Designing a minibinder against a Clostridium CGNR zinc finger protein

The target is a zinc finger CGNR domain-containing protein from Clostridium, and the sequence used here may be a single domain of it.

Target sequence: MDLICFDFINSKWYKEQDGIEPFTKQEWVNKFLITWNLATLPIAEQEDLNELINLRDLLVSIVEHIQERGSISREHIVELNNFMSKTPVYRKIQVYEKQLVLDYECSFYNWKHVINRILGSFAELICNHSIDNIKVCENSSCRFVFYDSSKNHSKRWCCDTCRNLIKVRNFRAKHKEKFK

The binder is a 94-residue minibinder that starts as: RRDASRRSARRLLQYALALKAQENGRSESAPEVFIDDDGRLRAAGASEEETEEAIRSFVERFKSDPLGRRLLRRFYRHMKDQLTDEQRRLFRDV

A model of the two together, with the target as the first chain:
Amino acid sequence: MDLICFDFINSKWYKEQDGIEPFTKQEWVNKFLITWNLATLPIAEQEDLNELINLRDLLVSIVEHIQERGSISREHIVELNNFMSKTPVYRKIQVYEKQLVLDYECSFYNWKHVINRILGSFAELICNHSIDNIKVCENSSCRFVFYDSSKNHSKRWCCDTCRNLIKVRNFRAKHKEKFK
Amino acid sequence: RRDASRRSARRLLQYALALKAQENGRSESAPEVFIDDDGRLRAAGASEEETEEAIRSFVERFKSDPLGRRLLRRFYRHMKDQLTDEQRRLFRDV
């Protein structure tokens, strides 16, 4: 299940690689926005950049709490609601090919719109899906947050690439020990 | 919608082409990416050989990092029927 909130949380991985915040890199930002069909934006100014970083830290801490305790704390809910209050949405009836659709829209065109999309994605995830299926990849070089859709909650890696990489590494280590 | 997803995929390729042109010191606008009358993916003003190289360059540019690989997988999911067999092979290791 591909969600904008996961790509957002997992942006932390890039900062861990070289110490540079990925949201300050125009090429990275453009790839992120295009992935989610969002309008391209210049690099966020300090206020919006701080909000992005603070939001990522909050979402990371919520995922960590879920891993540790299997729940979301009331304090995290308050913090999420504080973020959402800064980007209010309004209801709008849209006509779409002769059908009426109830939409929720944000009036912003800037980074606040992107923050609203991330918040909406995460809120929908924790409210309408099982938080027990929110997992962290067991490849220590990856650690991406993902949703495990498997029946037995048995998925250990975010993708087949990570699973195959670990299996190759384990095979090599086992055979290297054989020839000591 | 299916058409909206295809427009997003074309926009991604168009962006990658614009970025490569800027790196080569060219200031031209990103070429239009469209589906021709035979149902094939094309770049405006490009031969078939140039389109093949553009797709190869697009794949090579984006496969180097995890977000780029996710973008390529999404592109392939939406565009595979508009690619030749040769072009599809470029996505084999993504």

The site centres on a helical stretch of the target from E27 to W36, where W28, F32 and I34 offer hydrophobic surface around a charged K31. It also takes in the target's aromatic Y14 and F144 and acidic D2 and D7. Every structure and binding outcome here is computed, and none is measured.

At the start, binder helix 1 rests L12 and Y15 on target I34. In helix 2, binder R61 pairs with target E27 and binder F62 lies against target K31. Helix 3 sets binder L67 among target W28, K31 and F32, while binder R70 forms salt bridges with target D2 and D7. All mutations are in the binder, each made on the current lead.

1. When it comes to P to S at position 66, predicted binding gets better. At the start of helix 3, the proline lies against target W13, Y14 and F144, and serine keeps only W13 and Y14. The binder also shifts: its S8 gains a hydrogen bond to the target T35 backbone, its L67 settles on target Y14, and its R11 moves from target L38 to N37. Binder L12 leaves target I34, and binder R61 loses target E27. The gain may come from this repositioning more than from serine's own contacts. This design becomes the current lead.

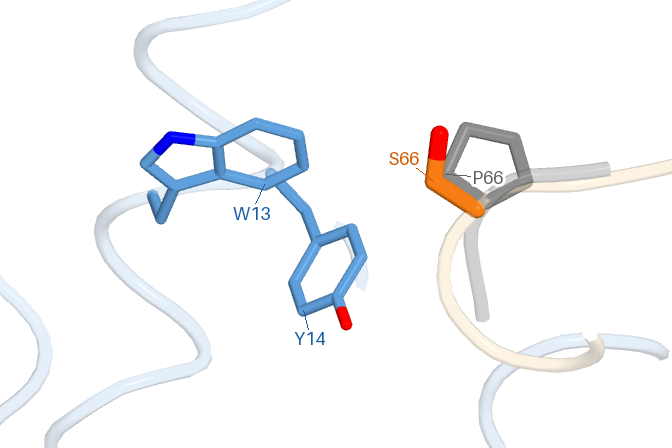
P to S at position 66 near target W13 and Y14, with the old binder laid onto the new pose, the old side chain gray, the new one orange and target residues blue. These views use one predicted model apiece and draw its polar contacts as dashes; the text goes by what most predictions agree on, which may be fewer bonds.

2. Flag on L to V at position 71: a large predicted affinity loss. In helix 3, leucine leans on target K31, whereas valine meets target T35. Binder S8 loses its hydrogen bond and binder S66 leaves target W13, despite new contacts for binder L12 and L67. Valine is shorter and less suited to a helix, so it may support this face poorly. L71 stays.

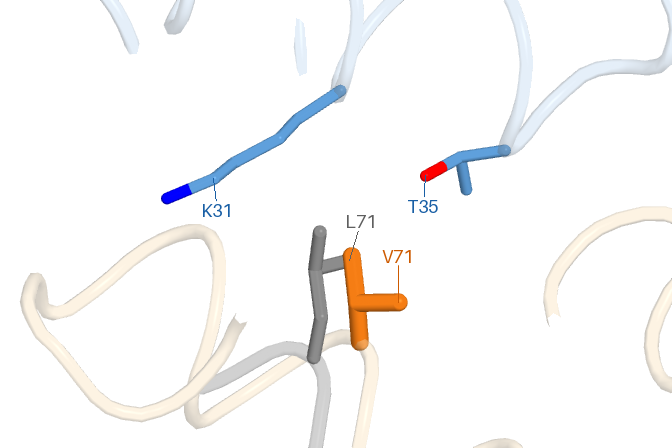
L to V at position 71, with target K31 and T35.

3. The likely effect of R to M at position 70, L to I at position 71 and R to V at position 74 is much weaker predicted binding. In the current lead, these helix 3 residues respectively cover target F144, touch target K31 and form salt bridges with target D2 and D7. The mutant cannot be placed reliably on the target. Losing positive charge beside the aspartates is a plausible cause, but no single mutation can be blamed.

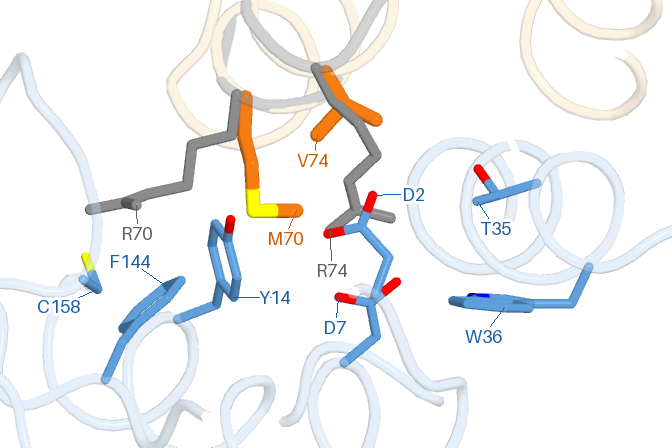
R to V at position 74 and R to M at position 70, laid onto the earlier pose, with target residues including D2, D7 and F144.

4. The mutant with F to Q at position 62, R to I at position 70 and R to L at position 73 is predicted to be strongly affinity-reducing. The original side chains meet target K31, F144 and, marginally, T161, in that order. No trustworthy bound arrangement emerges for their replacements. Packing may suffer in helices 2 and 3 together, though the effects cannot be separated.

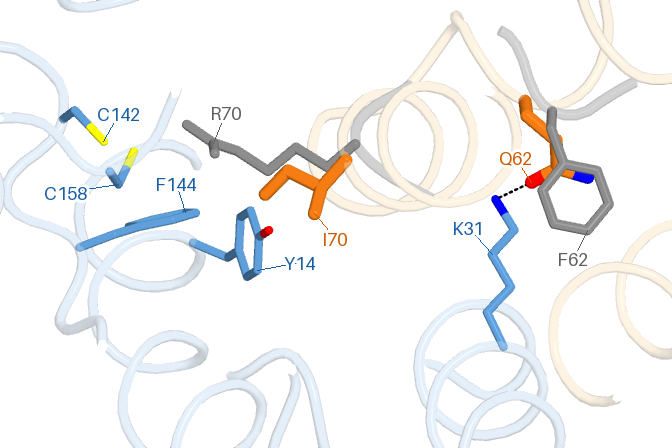
R to I at position 70 and F to Q at position 62, with target residues including Y14, K31 and F144.

5. In a word, the prediction for R to K at position 7 is neutral. This helix 1 arginine has no lasting partner, and lysine only grazes target E97. Keeping the charge at a peripheral position probably changes little, and the current lead keeps R7.

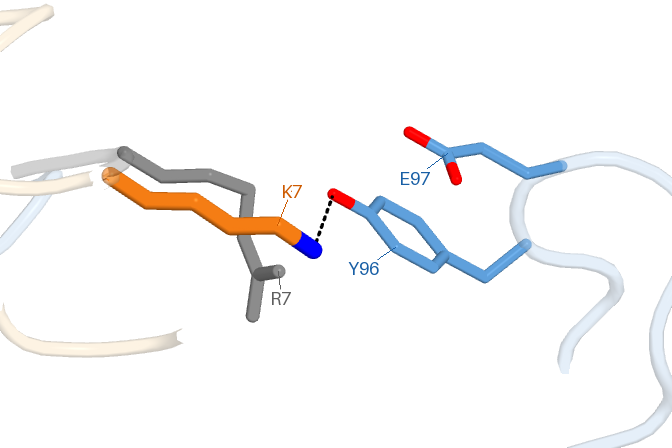
R to K at position 7, with target Y96 and E97.

6. As far as modelled binding goes, P to M at position 31 is neutral. Neither side chain engages the target steadily from this binder loop, so methionine's hydrophobic surface presumably has nothing to cover. The proline stays.

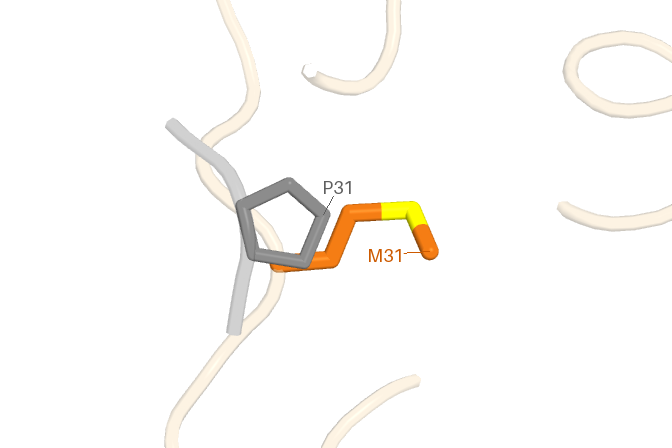
P to M at position 31, with no target residue near enough to draw.

7. When it comes to D to L at position 65, predicted binding gets much worse. The aspartate, in the loop just before helix 3, forms a salt bridge with target K31. Leucine cannot supply that charge, and the mutant has no dependable placement. The ion pair probably helps hold the loop against the target helix.

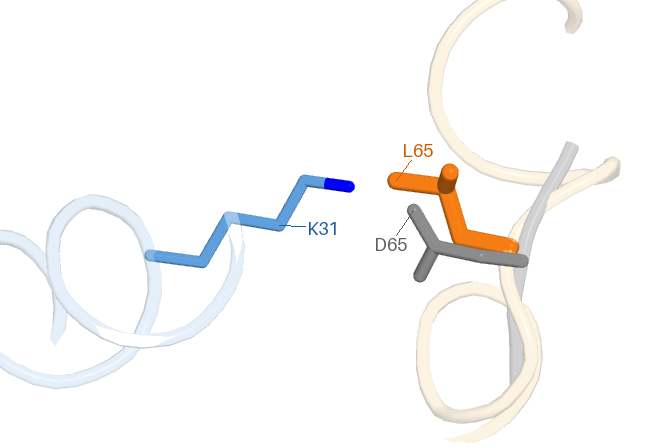
D to L at position 65, laid onto the earlier pose beside target K31.

8. Flag on F to L at position 62: little expected change in affinity. The helix 2 phenylalanine rests against target K31, while the smaller leucine makes no persistent contact. That ring contact appears dispensable here, but with nothing gained, F62 stays.

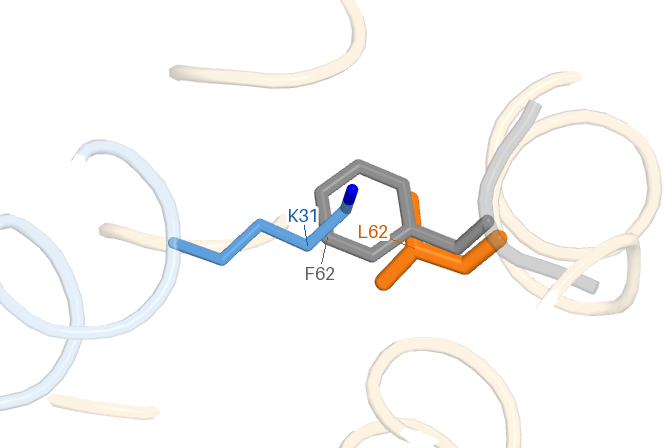
F to L at position 62, with target K31.

9. The expected effect of S to K at position 8 is that binding gets weaker. Serine in helix 1 hydrogen-bonds to the target T35 backbone, and lysine instead lies along target W36. With no other contacts changing, the new packing may not repay the lost bond. The mutation is dropped.

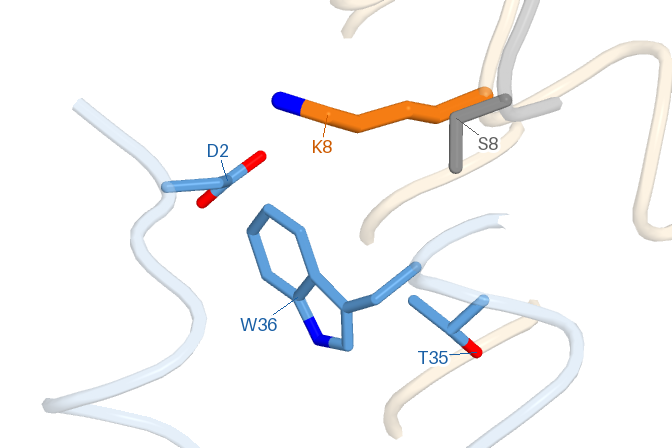
S to K at position 8, with target D2, T35 and W36.

10. The mutation L to Y at position 67 is computed to be affinity-enhancing. Leucine in helix 3 sits among target Y14, W28 and K31. Tyrosine keeps these neighbours, reaches target F32 and hydrogen-bonds to target D7. Binder R11 also gains a hydrogen bond to the target I34 backbone. A larger ring with a polar tip seems well matched to an aromatic pocket bordered by an acid. This design becomes the current lead, carrying S66 and Y67.

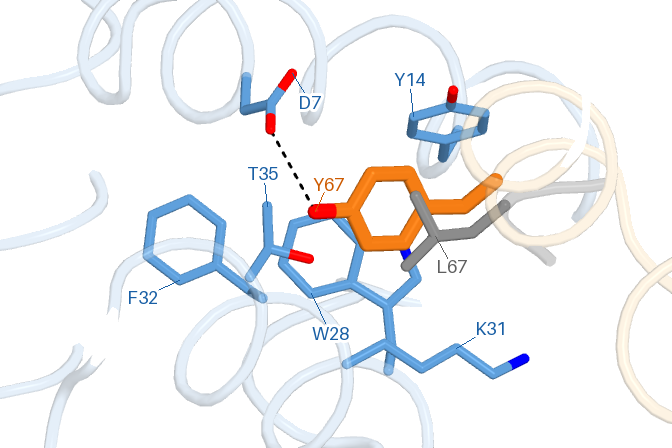
L to Y at position 67, with target D7, Y14, W28, K31, F32 and T35.

11. Summed up briefly, the prediction for R to M at position 7, Y to M at position 67 and R to K at position 74 is far worse. Binder R7 only brushes target E97, but Y67 fills the aromatic pocket and R74 pairs with target D2 and D7. The mutant yields no reliable complex. Methionine lacks tyrosine's ring and hydroxyl, and lysine lacks arginine's broad charged group, so either helix 3 change could contribute.

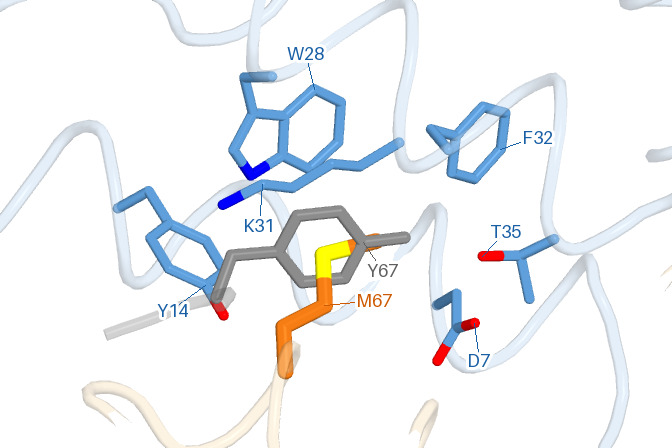
Y to M at position 67, with target residues including D7, Y14, W28 and F32.

12. For modelled binding, combining R to H at position 7, R to F at position 11 and R to K at position 70 is highly detrimental. The pose moves, and binder H7 packs against target T35 and W36, bonding to the T35 backbone. Binder F11 keeps contact with target N37 but cannot make arginine's hydrogen bonds to the backbone of target I34 and T35. Binder K70 still covers target F144, while binder Y15 stops packing against target N30. The rearranged helix 1 may fit less well, though the cause is not isolated.

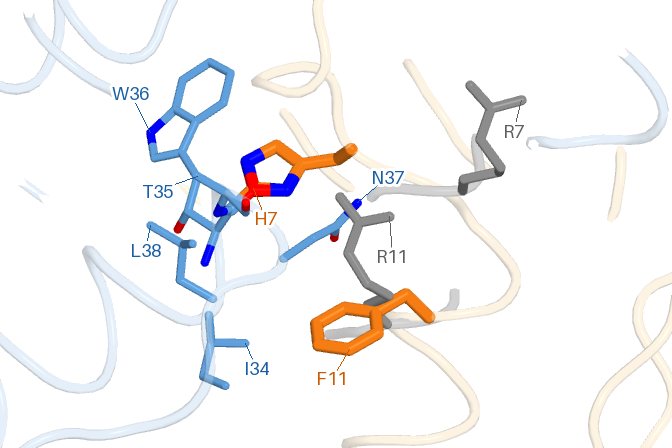
R to F at position 11 and R to H at position 7, with the old binder laid onto the new pose beside target I34 through L38.

13. When it comes to S to D at position 64, predicted binding stays about where it was. At the end of helix 2, neither residue holds a target contact, so the added charge apparently finds no partner. S64 stays.

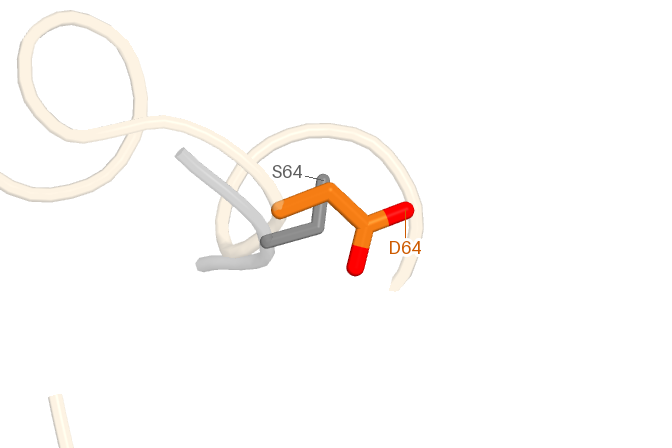
S to D at position 64, with no target residue close enough to show.

14. Flag on R to K at position 77: no clear change in predicted affinity. The helix 3 arginine forms a salt bridge with target D2, which lysine does not maintain. That bridge may be expendable because binder R74 also engages the same aspartate. The current lead keeps R77.

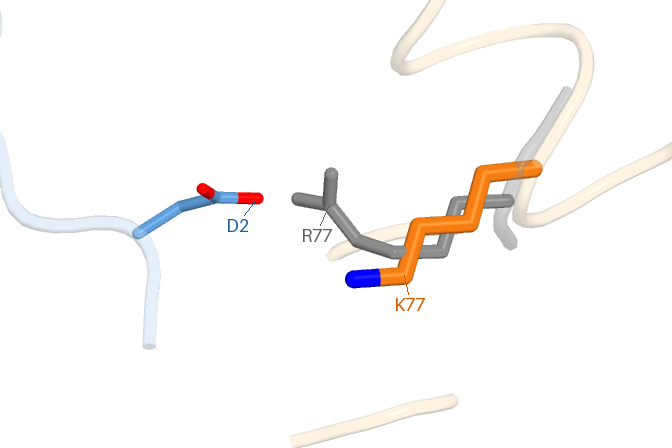
R to K at position 77, with target D2.

15. The expected effect of R to V at position 1, S to L at position 8 and R to N at position 74 is that binding gets much weaker. At the previously unengaged binder terminus, V1 meets target M1. Binder L8 trades a hydrogen bond for packing on target T35, and binder N74 scarcely reaches target D2, giving up the salt bridges. Binder R11 loses its bonds to the target backbone, and binder Y15 its packing on target N30. New contacts from binder S5, L12 and S64 apparently fail to compensate, and each mutation's share is unknown.

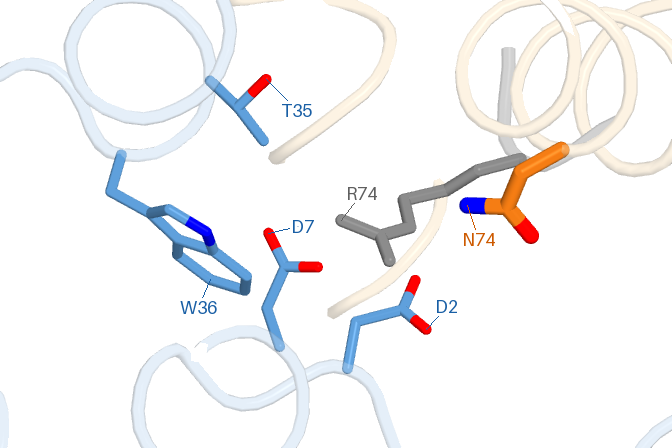
R to N at position 74, with target D2, D7, T35 and W36.

16. The mutation R to I at position 74 is predicted to be affinity-reducing. Isoleucine loses the salt bridges to target D2 and D7 and finds no stable contact, although binder S5 picks up a hydrogen bond to target D2. This single change supports the inference that the acidic patch prefers a long, positive side chain. R74 stays.

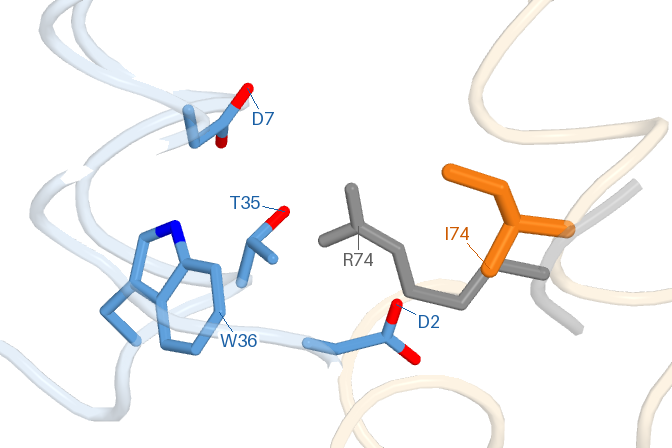
R to I at position 74, with target D2, D7, T35 and W36.

17. In short, the prediction for Y to D at position 67 is far worse. Tyrosine spans target Y14, W28, K31 and F32 and bonds to target D7, whereas the aspartate mutant cannot be docked with confidence. A short acid would probably leave the pocket unfilled and repel target D7.

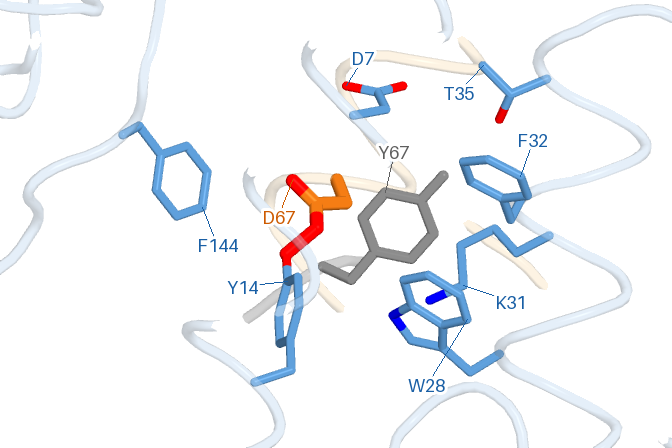
Y to D at position 67, with target residues including D7, Y14, W28, K31 and F32.

18. As far as predicted binding goes, combining S to R at position 8, R to L at position 11 and Y to H at position 15 is beneficial. Along helix 1, R8 exchanges the bond to target T35 for packing on target W36. Binder L11 gives up the bonds to the target backbone and only skims target N37. Binder H15 stays on target I34 and hydrogen-bonds to target N37 in place of N30. Binder L12 gains target T35, and binder R61 regains its salt bridge to target E27 while its backbone bonds to target K31. Binder H78 loses a hydrogen bond to target D2. Lysine at position 8 also reached target W36 yet fared worse, so the gain may reflect a joint refitting of helices 1 and 2, with no one mutation credited. This design becomes the current lead.

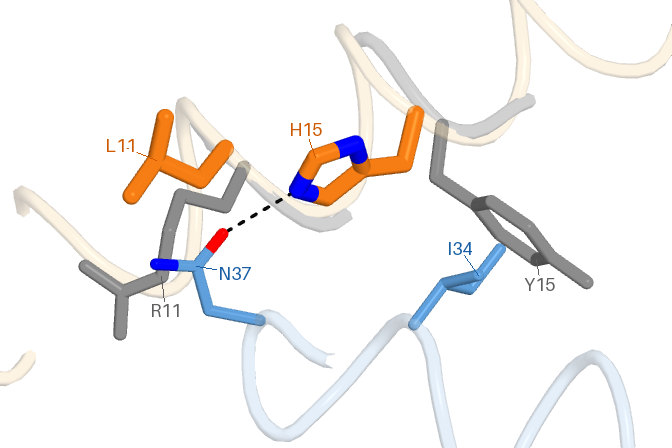
Y to H at position 15 and R to L at position 11, with the old binder laid onto the new pose beside target I34 and N37.

Design 18 is the best overall, differing from the start at R8, L11, H15, S66 and Y67. Its predicted binding is far better than that of the starting design, and its interface is modelled with confidence.

Final sequence: RRDASRRRARLLLQHALALKAQENGRSESAPEVFIDDDGRLRAAGASEEETEEAIRSFVERFKSDSYGRRLLRRFYRHMKDQLTDEQRRLFRDV

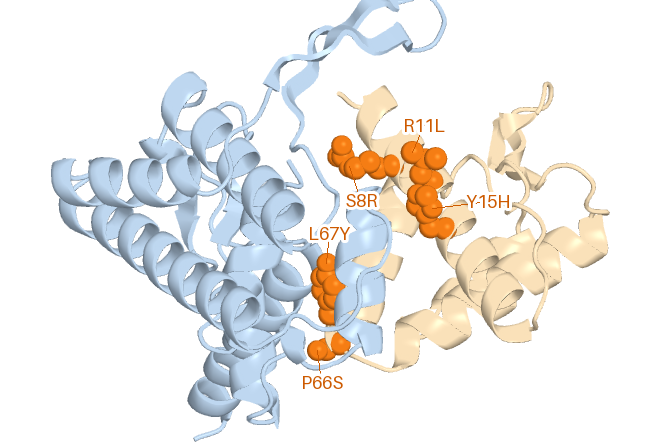
The whole final complex, with the target pale blue, the binder pale orange and side chains that differ from the start as orange spheres.

The predictions favor a binder anchored by helix 3 and the loop before it. They call for tyrosine at position 67 to fill the aromatic pocket and reach target D7, aspartate at 65 to pair with target K31, and arginine at 74 to bridge target D2 and D7. Leucine is preferred to valine at 71, against target K31 and T35, and serine to proline at 66, beside target Y14. On helix 1, R8, L11 and H15 are favored as a set, with this helix covering target I34 through N37 and binder R61 pairing with target E27.

The single changes tried at binder positions 7, 31, 62, 64 and 77 make little predicted difference. The predictions argue against hydrophobic replacements for the charges at 65 and 74, a short acid at 67, valine at 71 and lysine alone at 8. Every combination that replaces binder R70 also fares badly, so keeping it against target F144 is prudent, though its own contribution is untested.